User: A tryptophan sits in a loop at the binding site of this target, a DUF2750 domain-containing protein from Micrococcaceae. How does my 86-residue minibinder meet it?

Target: MPGERRGRERDVMISRKQLEPTLGRHGFSYVEEPGFQSFHRVHRDGDDQYVRFFTWSNKAHAEKAGIPRAYLVVVLREGRFRLPLVQWPSSEQARVPFGEVLDELERVFLGPLEMDAASRSQVFAGLEDRYVL

Starting binder: SELSKYIDEIIELLEELLEEIDKIFDDEEYKKEIKKEIEAVIEVLKDIKEEAKEEGEEPDEEEVKDVLRFLDIILAKIAKKRRKEQ

This is the structural model for those sequences.
């Protein structure tokens, strides 16, 4: 209707509270960065590691453009990666149980991050294309 | 407005990028996919401006930030593809 911007409602599909217990167990802390919501740690080998997330504030824009409503991105020395469960068309985001998102994040990324740099690099070089940006 | 002018500048740069994609890459399927994403960003930016104008308001800063975050992802994909082809 006139006077209200289409899809302006904000739905929080991924939040700090949902991620913090799991990421905290892996040594990540929430950090406030310009333009980003992030979890950060410095690995014992000195590398900065990030889990960044956001949800589009305007649902209609994401839907019109055919782009994912919510993003979870893992930024490592090995590259930038994504978690496919959160890069859906907006109409499907409500169907993914958040526990499954956390399980996949932990299995695919957080577990291997405990390895030494050489082993970690091999694991991430072999990741399926769907996890790679 | 200043934000509206900034949006115009971003759109102009993205239109130039669309032209550069054809020059840089040979992979036709890749070019089609990445250009579609860039075009989507341009259309959302235009919508942000139009919606603000229709309501007599300034463009919404949070909506612009959403677009810039997505654009960062697109640019990282382009940079990665370029490195693989070098």
């Amino acid at each position: 209707m006139p006077g209200e911007r289409r899809g302006r409602e904000r739905d929080v599909m991924i939040s700090r509270k949902q991620l913090e217990p799991t990421l905290g167990r892996h040594g990540f802390s929430y950090v406030e960065e310009p333009g980003f919501q992030s979890f950060h740690r410095v690995h014992r080998d000195g590398d900065d590691q990030y889990v960044r997330f956001f949800t589009w504030s305007n649902k209609a824009h994401a839907e019109k453009a055919g782009i994912p409503r919510a993003y979870l991105v893992v930024v490592l020395r090995e590259g930038r990666f994504r978690l496919p469960l959160v890069q859906w068309p907006s109409s499907e985001q409500a169907r993914v149980p958040f526990g499954e998102v956390l399980d996949e994040l932990e299995r695919v990324f957080l577990g291997p991050l405990e390895m030494d740099a050489a082993s970690r690099s091999q694991v991430f070089a072999g990741l399926e294309d769907r996890y790679v940006l | 407005s200043e934000l509206s002018k900034y949006i115009d500048e971003i759109i102009e740069l993205l239109e130039e990028l669309l032209e550069e994609i054809d020059k840089i890459f040979d992979d036709e399927e890749y070019k089609k996919e990445i250009k579609k994403e860039i075009e989507a960003v341009i259309e959302v930016l235009k919508d942000i401006k139009e919606e603000a104008k229709e309501e007599g308001e300034e463009p919404d800063e949070e909506e612009v930030k959403d677009v810039l975050r997505f654009l960062d992802i697109i640019l990282a994909k382009i940079a990665k593809k370029r490195r693989k082809e070098q």

Expert: The binder's third helix lies against that tryptophan, the target's W56, while its second helix runs past the target's H61, K64 and A65. All structures and binding outcomes here come from computation, not measurement. Each step is compared with the template, the best design so far.

User: What about E to R at position 39, R to N at 69 and D to Y at 72? E39 makes no lasting contact, R69 touches the target's F54 and hydrogen-bonds to its G35 backbone, and D72 forms a salt bridge with its R80.

Expert: Together they are predicted to be very helpful, and they enter the template. R39 stays clear of the target, N69 keeps the F54 contact, and Y72 grazes the target's R82. The binder's V44 and F70 gain the target's K64 and A65 respectively, though other contacts go. The helices may sit better, but no single swap can take the credit.

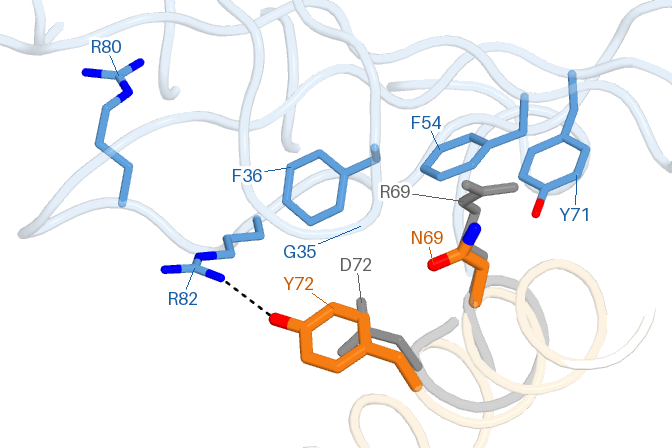
R to N at 69 and D to Y at 72 near the target's G35, F54, R80 and R82, with old side chains gray, new ones orange and target residues blue. Each close-up shows one of several predicted models, with close polar atoms joined by dashes; only those that persist from model to model count as bonds in the text.

User: And F to I at position 70? The phenylalanine rests against the target's W56, A65 and I67.

Expert: That is predicted to be very harmful, so F70 stays. Isoleucine reaches W56 and I67 but misses A65. A short, branched side chain probably cannot fill this hydrophobic patch as a broad ring does.

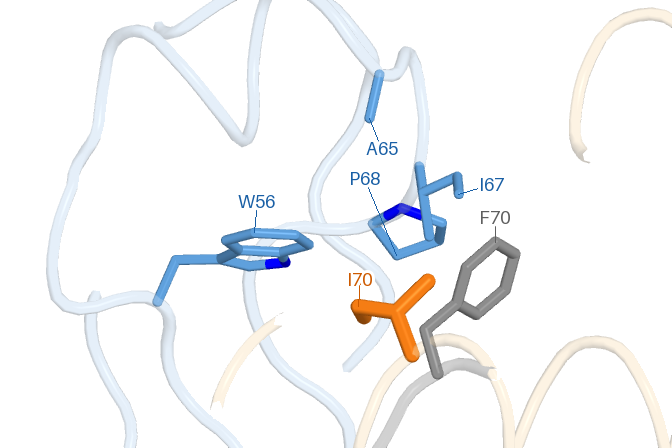
F to I at 70, with the target's W56, A65 and I67.

User: Take D to I at position 60 with D to N at 66. D60 pairs with the target's R8, while D66 touches its W56 and hydrogen-bonds to its S57, backbone included.

Expert: The pair is predicted to be strongly harmful and is dropped. The binder cannot be placed reliably, so new contacts are unknown. Both swaps remove a negative charge, and asparagine may accept the S57 hydrogen bonds less well, but their effects are inseparable.

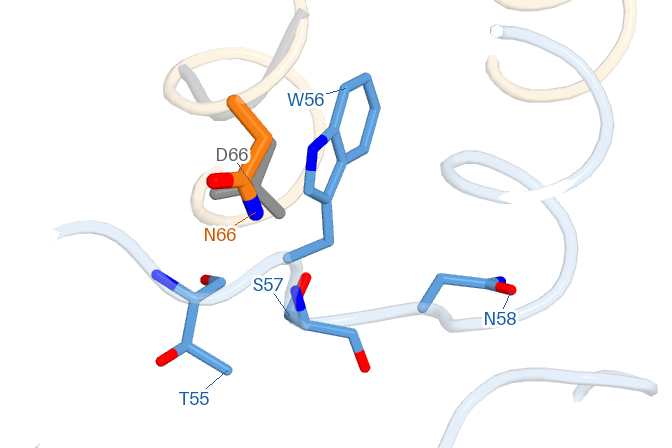
D to N at 66, overlaid on the template's pose, near the target's W56, S57 and N58.

User: What does E to K at position 37 do? The glutamate has no regular partner on the target.

Expert: This swap is predicted to be helpful and joins the template. Lysine has no regular partner either, and the binder's D60 loses its salt bridge to the target's R8. The contacts don't explain the gain.

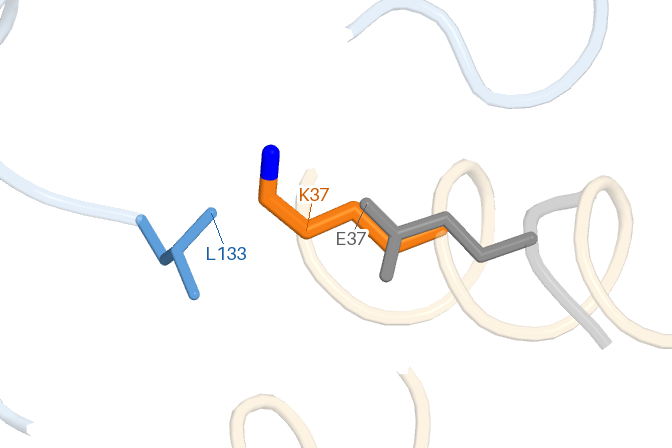
E to K at 37, with the target's L133.

User: Consider A to L at position 40, V to Q at 44 and K to W at 80. On the target, A40 touches A65, V44 touches H61 and K64, and K80 pairs with E78.

Expert: The set is predicted to be very harmful, and the template stands. L40 adds the target's K64, Q44 bonds to its H61 backbone, and W80 finds its L83, L85 and V132. However, the binder's I48 and E51 both lose H61. Extra bulk may push the second helix out of place.

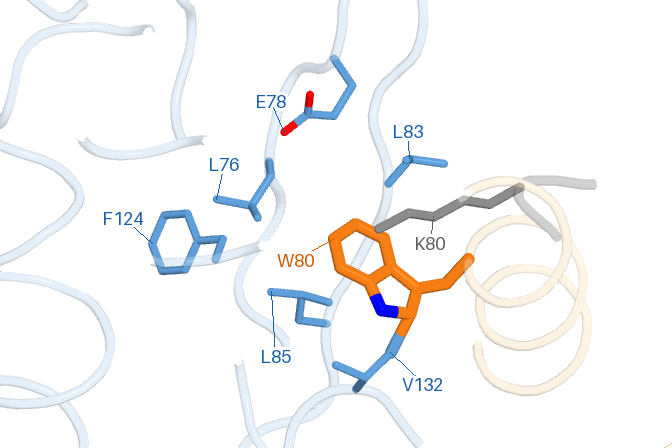
K to W at 80, among the target's E78, L83, L85 and V132.

User: How about I to D at position 73? The isoleucine lies against the target's Y71, V73 and L133.

Expert: It is predicted to be harmless, with no real gain, so it is not adopted. The pose shifts, and aspartate forms a salt bridge with the target's R80 while still touching L133. The charge pair plausibly offsets the lost hydrophobic contact.

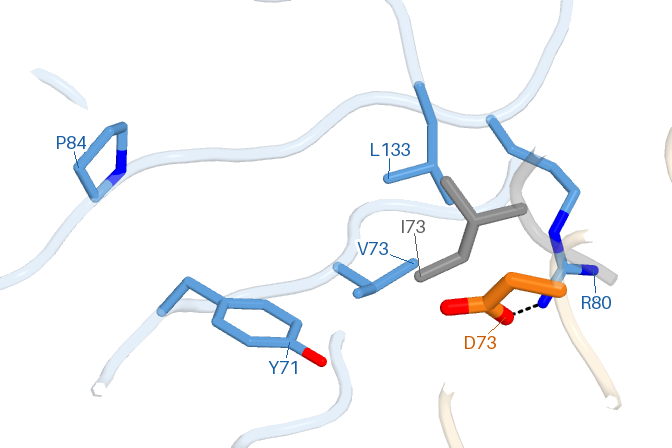
I to D at 73, with the target's Y71, V73, R80 and L133.

User: Suppose we make A to G at position 40, I to Q at 48 and E to Q at 51. A40 meets the target's A65, I48 leans on its H61, and E51 hydrogen-bonds to that histidine.

Expert: These swaps are predicted to be severely harmful and are discarded. No dependable pose emerges. Glycine can destabilize a helix, and both glutamines alter partners of H61, so several causes are possible.

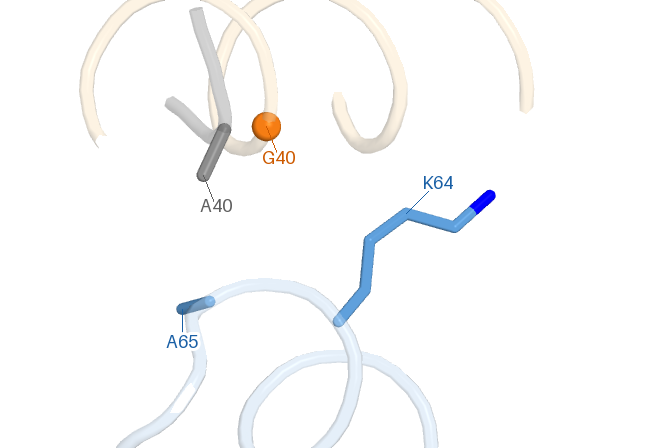
A to G at 40, overlaid on the template's pose, beside the target's K64 and A65.

User: What of E to K at position 55 and K to L at 77? E55 is away from the interface, while K77 touches the target's L133 and bonds to its backbone.

Expert: The pair is predicted to be neutral, leaving the template unchanged. K55 stays away, and L77 keeps the L133 contact without the hydrogen bond, which suggests that bond is dispensable.

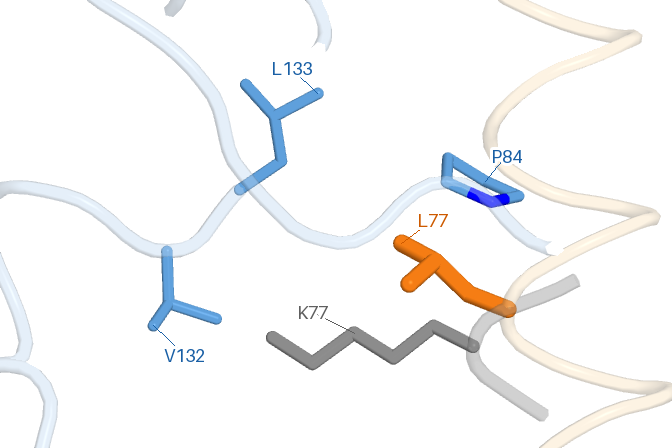
K to L at 77, near the target's V132 and L133.

User: And K to I at position 37, where the lysine holds nothing on the target consistently?

Expert: Isoleucine is predicted to be very harmful, so K37 remains. It makes no lasting contact either. Lysine beats both glutamate and isoleucine here, so positive charge may matter, though the contacts don't show why.

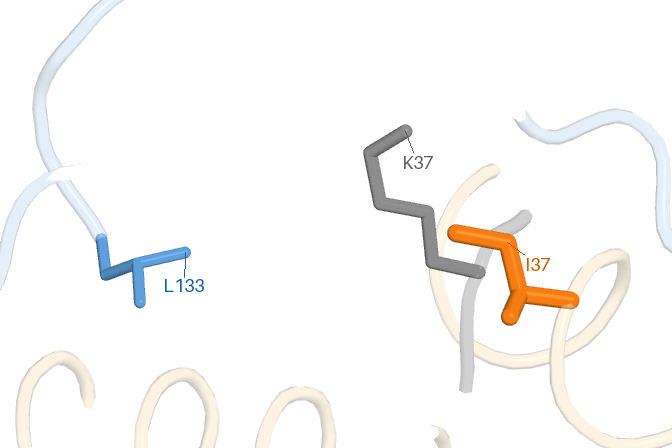
K to I at 37, with the target's L133.

User: What if E to S at position 63 accompanies I to D at 73? E63 touches the target's H61 and hydrogen-bonds to its N58, and I73 meets its Y71, V73 and L133.

Expert: The combination is predicted to be helpful and becomes the template. S63 brushes the target's S57, N58 and H61, while D73 again pairs with its R80. The binder's E62 and D66 gain salt bridges to the target's R10. Since D73 alone changes little, the smaller serine probably contributes, by itself or in concert with it.

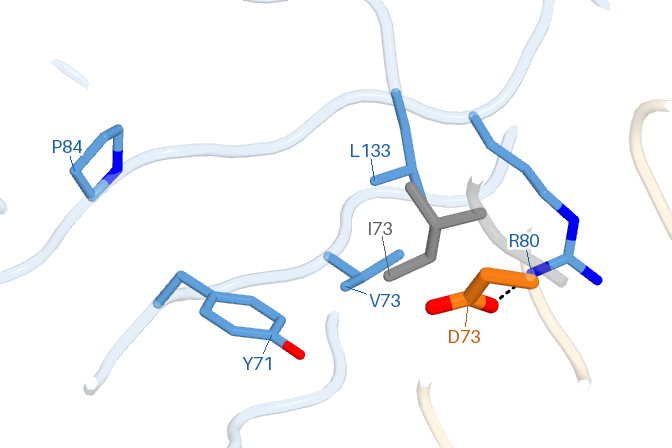
I to D at 73, beside the target's Y71, V73, R80 and L133.

User: Take V to G at position 44 and K to A at 77. V44 now touches the target's H61, K64 and A65, and K77 still bonds to its L133.

Expert: That is predicted to be very harmful, with no trustworthy pose, and neither swap is kept. Glycine removes a well-surrounded side chain and may loosen the helix, although the alanine could share the blame.

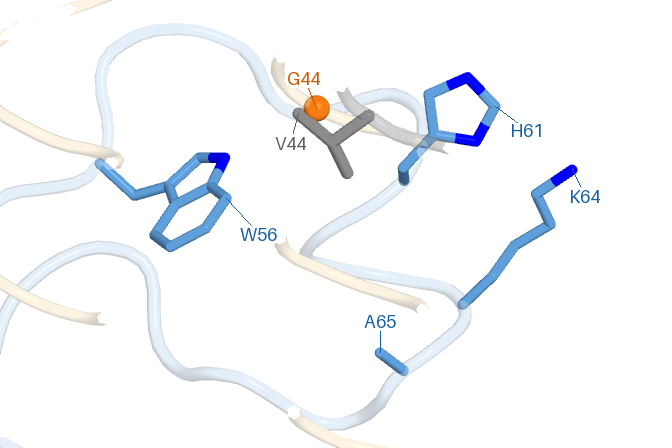
V to G at 44, with the target's H61, K64 and A65.

User: What about K to L at position 77 alone, changing the lysine that touches and bonds to the target's L133?

Expert: Here it is predicted to be helpful, and the template takes it. Leucine stays against L133, a suitably hydrophobic neighbor, and the binder's E51 adds contact with the target's H61. The earlier neutral result involved another template and a second swap, so the benefit may depend on context.

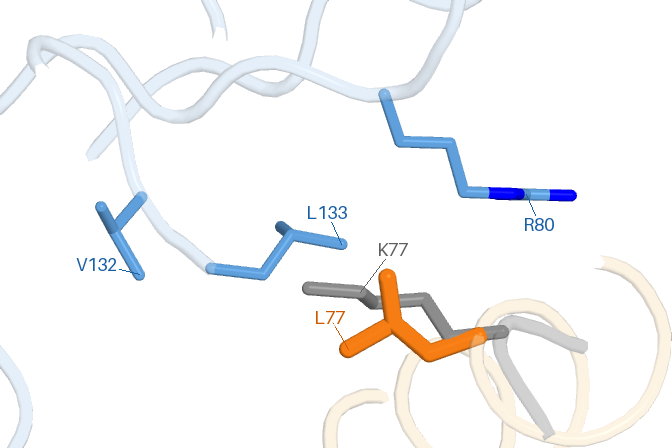
K to L at 77, with the target's R80, V132 and L133.

User: How do K to A at position 37 and D to A at 47 fare? K37 now hydrogen-bonds to the target's L133 backbone, and D47 forms a salt bridge with its K64.

Expert: They are predicted to be strongly harmful and are left out. The binder's placement becomes uncertain. Alanine can make neither polar interaction, so the second helix may lose its anchoring at either position or both.

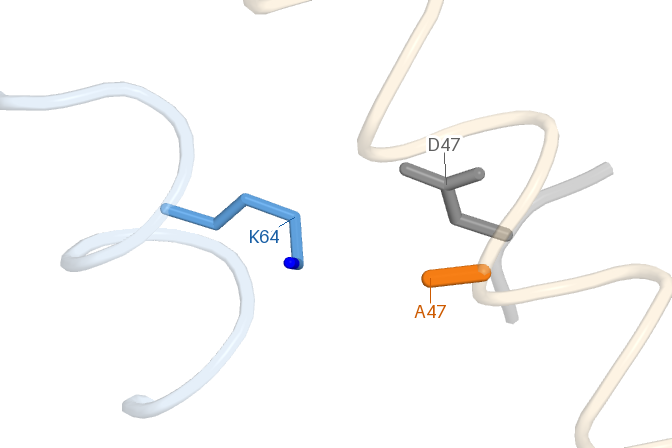
D to A at 47, facing the target's K64.

User: Consider D to M at position 66, N to W at 69 and Y to Q at 72. On the target, D66 engages W56 and S57, N69 touches F54 and bonds to the G35 backbone, and Y72 skims R52 and R80.

Expert: This trio is predicted to be very harmful, so the template holds. No reliable pose is found. Methionine cannot reproduce aspartate's hydrogen bonds, and tryptophan may crowd the site, but neither is tested alone.

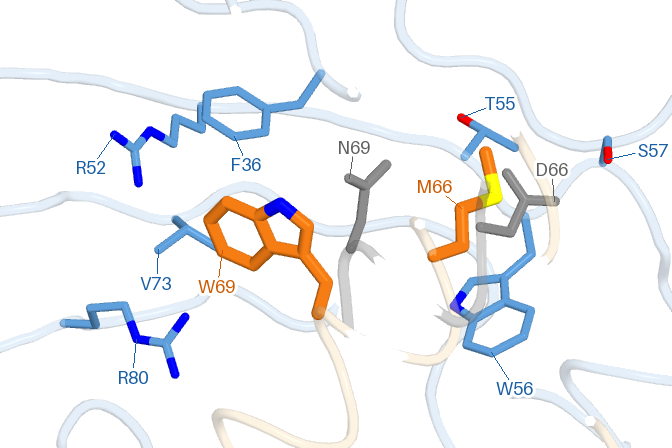
N to W at 69 and D to M at 66, near the target's F36, R52, W56 and S57.

User: And D to M at position 66 with F to M at 70 and A to Y at 76? D66 engages the target's W56 and S57, F70 its W56, A65 and I67, and A76 its R80.

Expert: The result is predicted to be very harmful and is not carried forward. M66 touches the target's F54 and W56 but gives up S57, and M70 loses W56. Y76 reaches the target's G79 and bonds to its R80 backbone, which apparently cannot compensate.

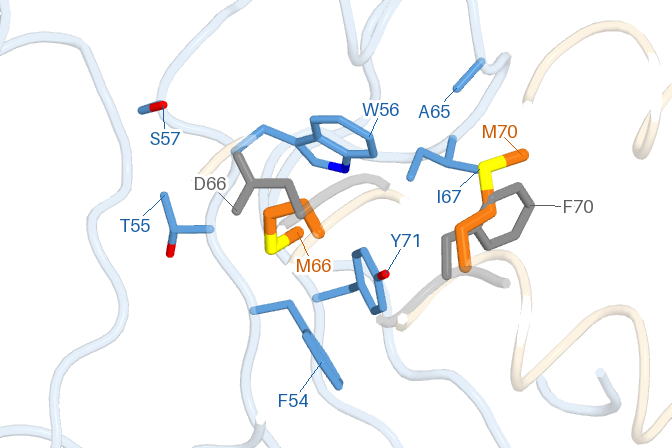
D to M at 66 and F to M at 70, around the target's F54, W56, S57, A65 and I67.

User: What about S to E at position 4, in the first helix, which has no hold on the target?

Expert: It is predicted to be harmless but no improvement, so S4 stays. Glutamate also makes no contact, as expected this far from the interface.

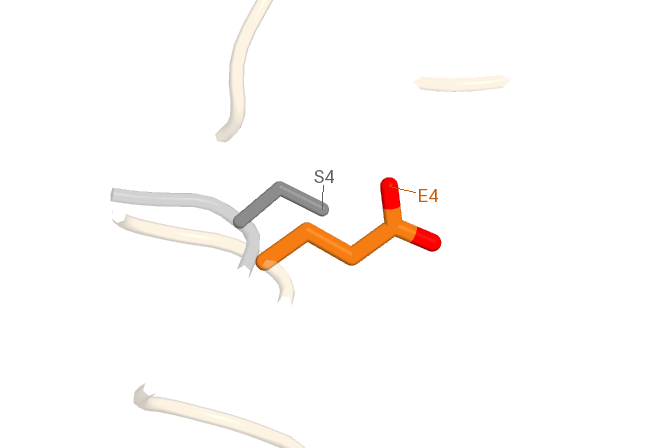
S to E at 4, with no target residue close enough to draw.

User: Which design comes out best, and what does this target want?

Expert: The best carries K37, R39, S63, N69, Y72, D73 and L77. It is predicted to bind far better than the start, with a confidently modelled interface.

Final binder: SELSKYIDEIIELLEELLEEIDKIFDDEEYKKEIKKKIRAVIEVLKDIKEEAKEEGEEPDEESVKDVLNFLYDILALIAKKRRKEQ

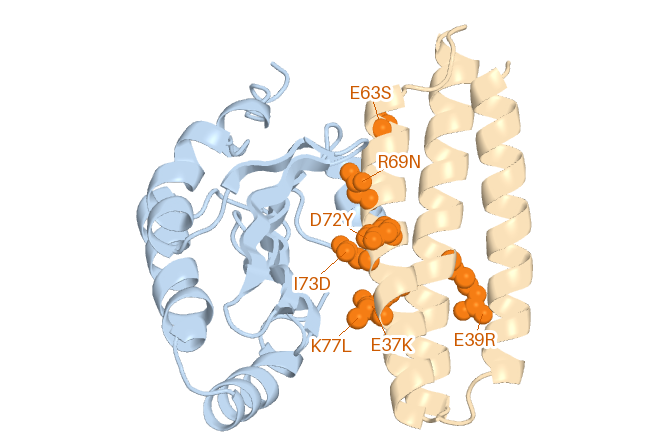
The final complex, with the target pale blue, the binder pale orange and side chains that differ from the start as orange spheres.

The predictions favor an aromatic ring at binder position 70, against the target's W56, A65 and I67, and an aspartate at 66, bonding to its S57. They also favor lysine at 37 and, in this setting, leucine at 77, both by the target's L133. Small polar residues at 63 and 69 and an aspartate at 73, facing the target's R80, have support only in combination.

Along the second helix, they favor keeping compact A40 and V44 against the target's helix, D47 opposite its K64, and I48 and E51 beside its H61, though this evidence comes from grouped swaps. They argue against glycine or added bulk on that face, removing the charge at 37 or 66, and replacing the ring at 70 with an aliphatic side chain.